The target was a DUF3783 domain-containing protein from Lachnospiraceae, with this sequence: MAQTILLFRINRDKYAVVQNVCRTLGIRIIDVARKDYSQKLGTLAQIQGFTREAKKYDGPEFPAEMLIFSEMNSDQVDVFLAEYKKSGVEPIALKAVITGNNIFWTAERTQKELLREHLFMSNIYKSNM

The starting binder was a nanobody of 119 residues: EVQLVESGGGLVQPGGSLTLSCAASGSSISNYVMAWYRQAPGKKRELVAGIGRSLMIKYMDSVKGRFTISRDNAKNSVYLQMNSLRAEDTAVYYCAAVLFEPEGDTFYWGQGTLVTVSS

Predicted structure:
């Protein structure tokens, strides 16, 4: 099982940091092209049992950078995050781990769900009843 | 519909540590934002820490650096590690699960676990 990170529209400075950290830690990078945003996360991560669907994504570029961890446990994710933080470059706001539930989501759905959550978390103290 | 049960509360001296646990059933927590809230006598319930389905975490200012929230989706559980406890941390601590819907967000609450910080 190979540690893998999927990258979606990561800007140049952050991408360079991700590359360096992944090289040091032996993590495979998959750059996801915009045309593939309609594919399931399992397909994009090349998980056995997932196949490419015929659909192409013809929508706009994602409004935010996104990074998805595949086949990484919580300790491995923590190591990556700690190494990334040492760079001093701004964090990538939208991050998630592939789970048994979200592995079937398209990249487009994943971005939408993480954006909603990011906005909620920014105001969670106001959502308290 | 998710059900939440907190545990790990108790009496502890100032400067001490406790770990609170929240066991979920009825639904996978992987689809929820999870949070810890607390309510001291005569006060409003307040957010202590939240952890998203993304890796985003939020802490109230007074616990930042002392408390750590974590989730384990495989065990369907959420934790709050509380270090360097102070008297003002005394409260009933509640686990919450938040479901996002277009019509509005829904909170599901546990029964609470009492934490007392006293000499």
């Amino acid at each position: 099982m190979a540690q893998t990170i999927l990258l979606f529209r990561i800007n140049r400075d952050k991408y360079a940091v991700v590359q360096n950290v992944c090289r040091t830690l032996g993590i495979r990078i998959i750059d996801v092209a915009r045309k593939d945003y309609s594919q399931k996360l399992g397909t994009l991560a090349q998980i056995q049992g997932f196949t490419r669907e015929a659909k192409k994504y013809d929508g706009p570029e994602f409004p935010a950078e996104m990074l998805i961890f595949s086949e990484m446990n919580s300790d491995q994710v923590d190591v990556f995050l700690a190494e990334y933080k040492k760079s001093g470059v701004e964090p990538i706001a939208l991050k998630a781990v592939i789970t048994g539930n979200n592995i079937f989501w398209t990249a487009e759905r994943t971005q939408k769900e993480l954006l909603r959550e990011h906005l909620f978390m920014s105001n969670i103290y106001k959502s308290n009843m | 519909e998710v059900q939440l049960v907190e545990s790990g509360g108790g009496l502890v001296q100032p400067g001490g540590s406790l770990t609170l646990s929240c066991a979920a059933s009825g639904s996978s927590i992987s689809n929820y934002v999870m949070a810890w809230y607390r309510q001291a006598p005569g006060k409003k319930r307040e957010l202590v820490a939240g952890i998203g389905r993304s890796l985003m975490i939020k802490y109230m200012d007074s616990v930042k650096g002392r408390f750590t929230i974590s989730r384990d989706n495989a065990k369907n559980s959420v934790y709050l590690q509380m270090n360097s406890l102070r008297a003002e941390d005394t409260a009933v601590y509640y686990c919450a699960a938040v479901l996002f819907e277009p019509e509005g967000d829904t909170f599901y609450w546990g029964q609470g676990t009492l934490v007392t910080v006293s000499s």

Let me begin with the site, numbering each chain sequentially rather than by an antibody scheme. The target offered a helical stretch from E113 to N128, strands carrying F69 and L94 to V97, and a loop with N101, N102 and W105. The binder's CDR3 lay against the helix around target F120, CDR2 reached from the helix to the strands, and CDR1 touched helix and loop. Every structure and effect on binding I describe was a computed estimate, untested by experiment. Each candidate was built on the best design so far, which I'll call the working design.

Computed for F107L, in CDR3: much tighter binding than the starting design. The phenylalanine had rested against target S127, whereas the leucine only grazed target F120. The pose shifted, moving binder Y37 onto target F120 and binder L47 onto target M121, while binder S54 traded a hydrogen bond to target E117 for one to the backbone of target V97. I suspect the gain came more from this reseating than from the leucine's own contact. F107L was carried forward.

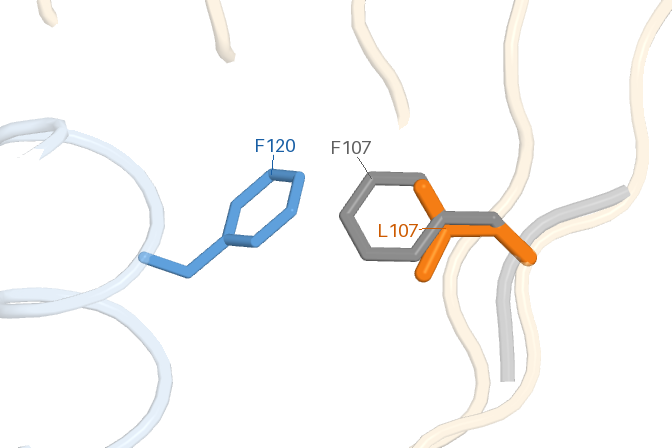
F107L beside target F120, with the old binder laid onto the new pose, the old side chain gray, the new one orange and target residues blue. In every panel, a dashed line is a polar contact in that particular model; the discussion ignores those that don't recur across predictions.

In simulations of the complex, the G50N candidate was predicted to bind far less favorably than the working design. This CDR2 glycine had only brushed target M121. Asparagine pressed against that methionine, binder L47 moved from it to target I124, and binder Y37 lost target F120. A side chain here probably crowded its neighbors, and the glycine stayed.

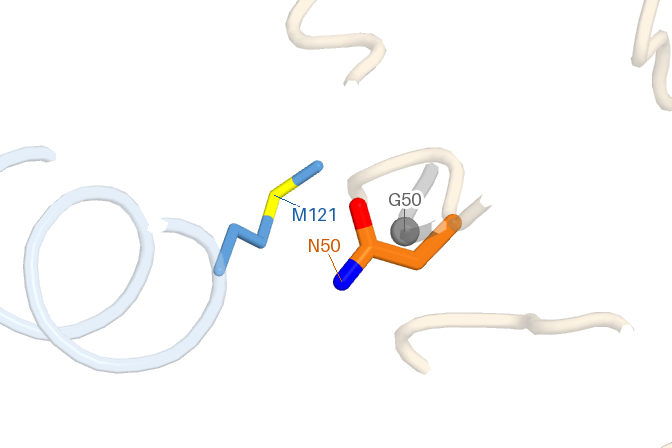
G50N beside target M121.

In this model, L55F+F100Y appeared to leave the nanobody far worse at binding. In CDR2, L55 had nestled among target F69, V77, K95, A96 and V97, while F100 in CDR3 had covered target R116, E117 and F120. The candidate could not be placed reliably, so I had no new contacts to interpret and could not blame either substitution alone. Both were dropped.

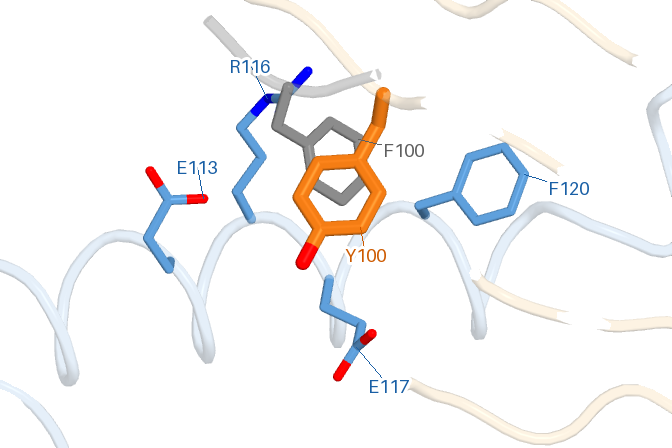
F100Y with target E113, R116, E117 and F120.

If I had to sum up the prediction for M56Y in a word, it'd be worse. This CDR2 methionine had reached among target L94, L114, E117, H118 and M121, and tyrosine kept only the last of these. Binder V33 and Y37 also lost target F120. A flexible chain seemed to fit where a rigid ring could not, and the methionine was retained.

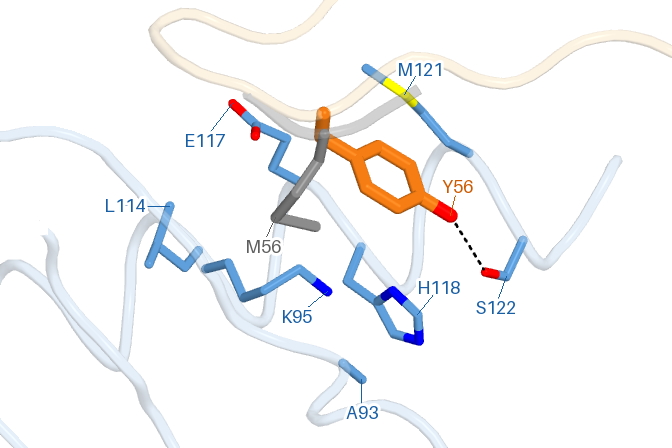
M56Y with target L114, E117, H118, M121 and their neighbors.

Relative to the working design, M56F+F100L made the predicted interaction weaker. Binder F56 gave up the methionine's contacts for target A93, and binder L100 kept target E117 and F120 but lost R116. The pose shifted, breaking the hydrogen bond from binder S54 to target V97. This fitted the idea that a ring was awkward at position 56, although the smaller side chain at 100 could also have contributed. Neither was kept.

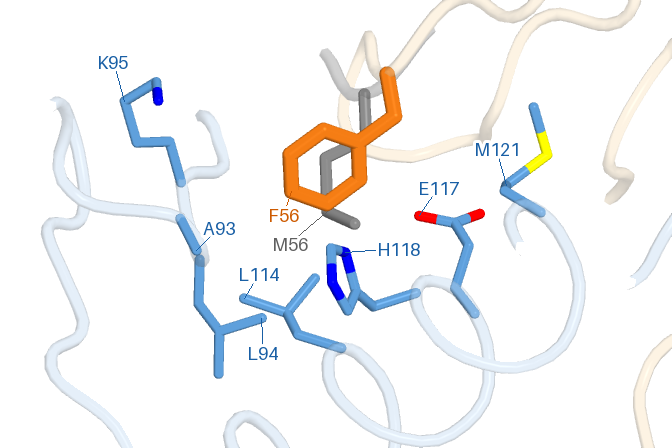
M56F with target A93, L94, L114, H118, M121 and their neighbors.

Computed for S54L, in CDR2: weaker binding to the target. Serine had touched target A96 and hydrogen-bonded to the backbone of V97. Leucine still engaged both, bonding backbone to backbone with V97, and added target N102, W105 and L114. Elsewhere, however, binder V33 and Y37 lost target F120, and binder L55 lost target F69. Those losses may have outweighed the local gains, and the candidate was set aside.

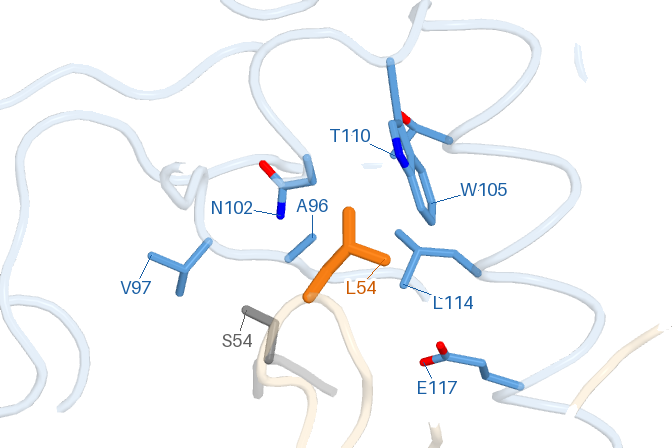
S54L with target A96, V97, N102, W105, L114 and their neighbors.

In simulations of the complex, the K58V candidate was predicted to bind less favorably than the working design. Both side chains at this CDR2 position touched target M121, but with valine the pose shifted. Binder S54 lost its hydrogen bond to target V97, and binder Y37 left target F120. Perhaps a short, branched side chain could reach the helix only by moving the binder. The lysine stayed.

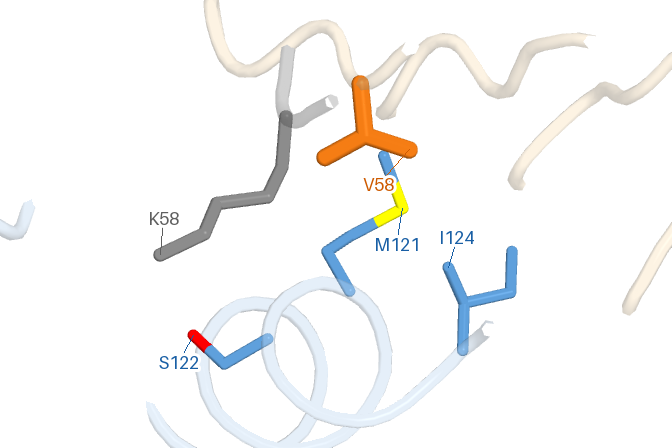
K58V with target M121, S122 and I124.

In this model, V33L appeared to leave the nanobody better at binding. The CDR1 valine had lain against target E117 and F120, and leucine, one carbon longer, reached M121 as well. Binder S54 now bonded to target V97 through its own backbone and also hydrogen-bonded to target N102, although binder Y37 lost target F120. The extra reach plausibly seated CDR1 better on the helix, and V33L joined the working design.

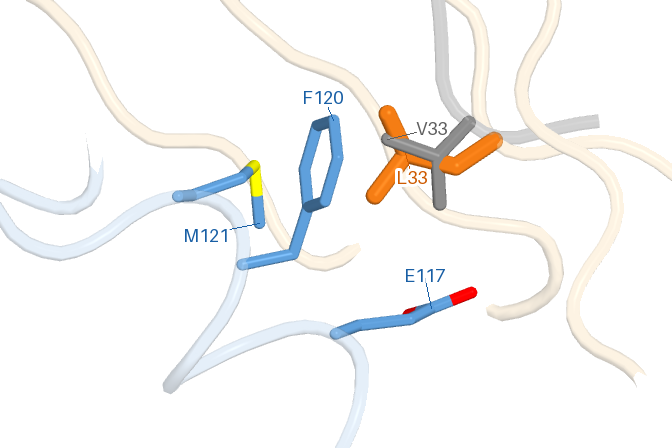
V33L with target E117, F120 and M121.

My one-word summary of the prediction for M56Y, now tried alongside binder L33, would be worse. Methionine had contacted target L94, K95, L114, E117 and H118. Tyrosine hydrogen-bonded to target H118 and leaned on M121, and binder R53 gained a hydrogen bond to the backbone of target E113. These polar contacts apparently did not repay the lost packing, so the methionine remained.

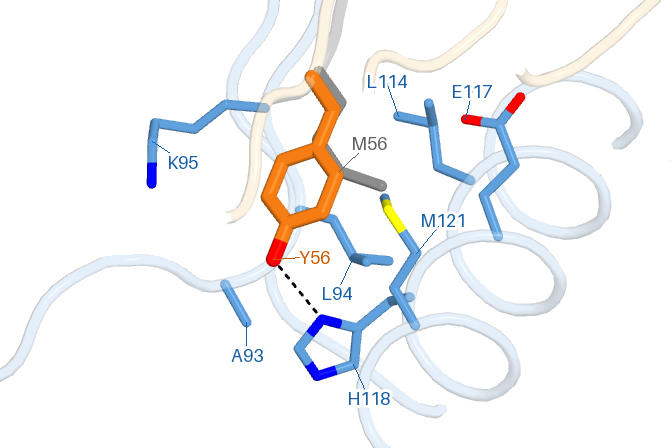
M56Y with target L94, K95, L114, H118, M121 and their neighbors.

Relative to the working design, E101Q made the modeled interaction neither appreciably stronger nor weaker. Glutamate and glutamine at this CDR3 position both made a backbone hydrogen bond to target R116. That contact survived the loss of the charge, which suggested that the charge mattered little. The working design kept E101.

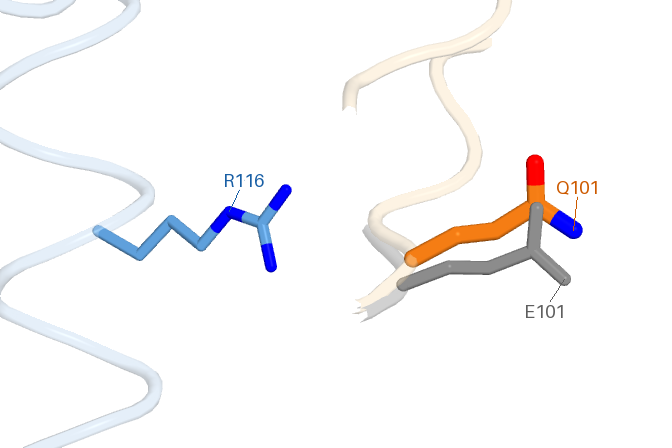
E101Q beside target R116.

Computed for L33R: much weaker binding to the target. Leucine had fitted against target E117, F120 and M121, whereas the arginine candidate gave no trustworthy arrangement of the complex. You might have expected a salt bridge to target E117. My guess is that a long, charged group was too hard to accommodate there, but I had no contacts to confirm it. The leucine stayed.

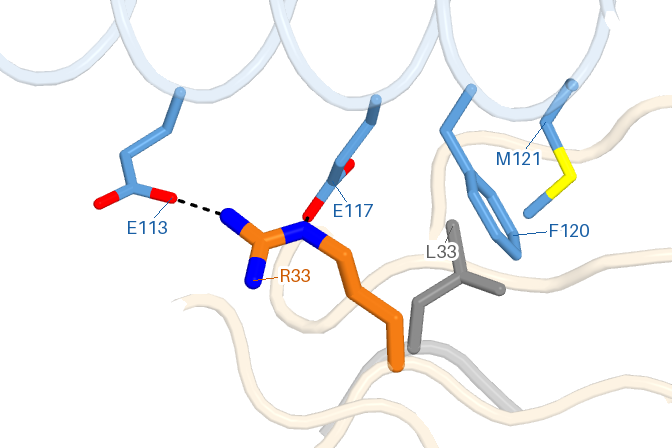
L33R with target E113, E117, F120 and M121.

In simulations of the complex, the S30G+S54R candidate was predicted to bind far less favorably than the working design. In CDR1, S30 had only skimmed target N101, while binder S54 had hydrogen-bonded to target V97 and N102. No dependable pose emerged. Glycine might have loosened its loop, or arginine might have been too long and charged for its site, but the two could not be separated. Both were discarded.

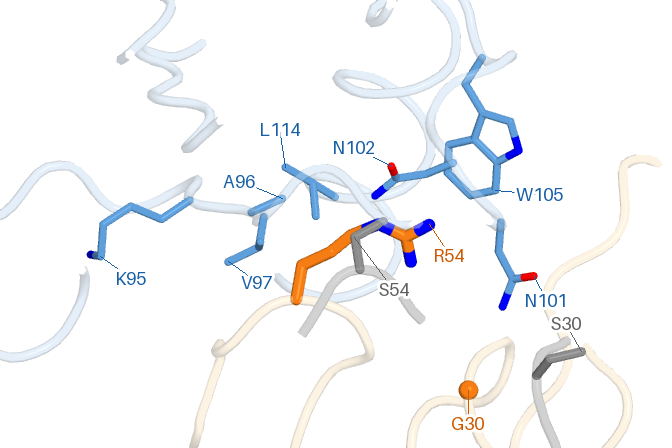
S30G+S54R with target A96, V97, N101, N102, W105 and their neighbors.

In this model, S54F+K58W appeared to leave the nanobody better at binding. Binder F54 kept the backbone bond to target V97 and replaced serine's hydrogen bond to target N102 with packing against A96, N102 and W105. Binder W58 lay on target M121, as lysine had, and binder L55 regained target F69, V77 and K95. This candidate alone could not tell me which substitution helped, and both were carried forward.

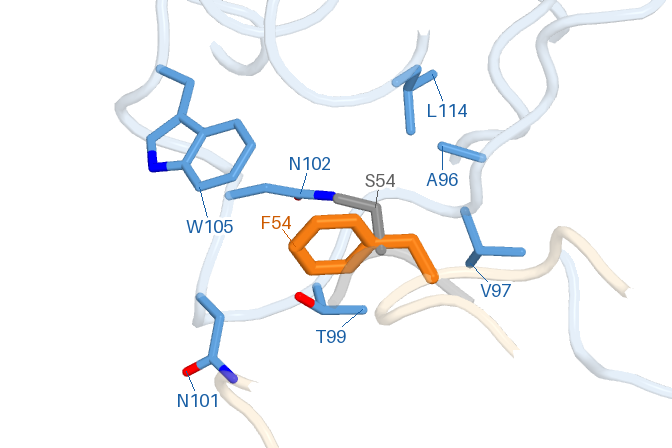
S54F with target A96, V97, N102, W105 and their neighbors.

If I had to sum up the prediction for the reversal W58K in a word, it'd be neutral. Either side chain rested on target M121, so the preceding gain seemed to belong mainly to S54F. A flat ring may have suited the surface by target W105 better than branched leucine had, though S54L was tried before V33L was in place. The working design kept W58.

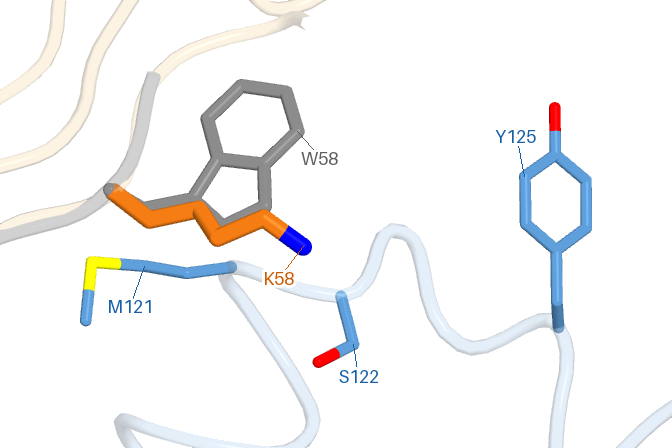
W58K with target M121, S122 and Y125.

Relative to the working design, L33Q left the predicted interaction about as strong as before. Glutamine kept leucine's contacts with target E117 and M121, lost F120, and added a hydrogen bond to the backbone of E117. Binder D105 picked up target F120. These exchanges appeared to balance, and the leucine was retained.

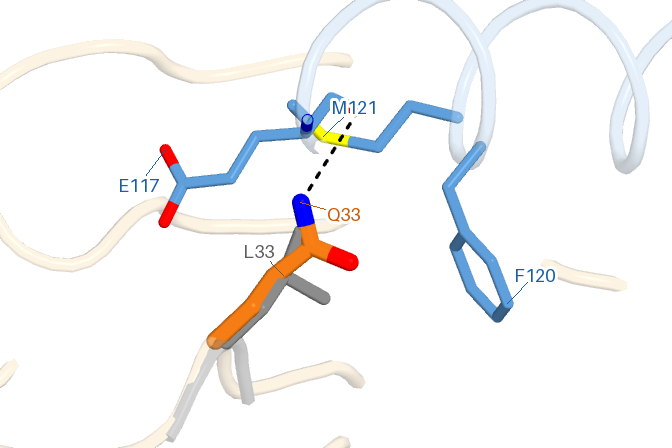
L33Q with target E117, F120 and M121.

The best design overall carried V33L+S54F+K58W+F107L and was predicted to bind far better than the start, with a confidently modeled interface: EVQLVESGGGLVQPGGSLTLSCAASGSSISNYLMAWYRQAPGKKRELVAGIGRFLMIWYMDSVKGRFTISRDNAKNSVYLQMNSLRAEDTAVYYCAAVLFEPEGDTLYWGQGTLVTVSS

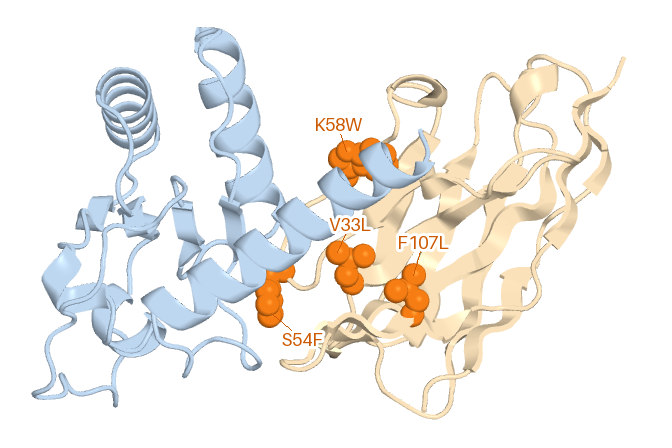
The whole final complex, with the target pale blue, the binder pale orange and the side chains that differ from the start as orange spheres.

So what did this target want? The predictions favored a largely hydrophobic CDR2. That meant an aromatic ring at binder position 54, beside target W105 and with its backbone bonded to target V97, leucine at 55 against target F69 and V77, and flexible methionine at 56 between target L94, L114 and H118. Along the helix, they favored leucine or glutamine over valine at binder position 33, lysine or tryptophan over valine at 58, and, by a wide margin, leucine over phenylalanine at 107. Binder V98 and F100 also covered target F120, while salt bridges joined binder R53 to target E113 and E117, and binder D105 to target R116, though none of these binder residues was varied alone.

As for what to avoid in the binder, the predictions went strongly against arginine at 33 and asparagine in place of G50, and plainly against tyrosine at 56 and leucine at 54. L55F+F100Y, M56F+F100L and S30G+S54R were disfavored as pairs. Extra contacts at one residue were no guarantee of better predicted binding, so each substitution had to be judged by what happened across the whole interface.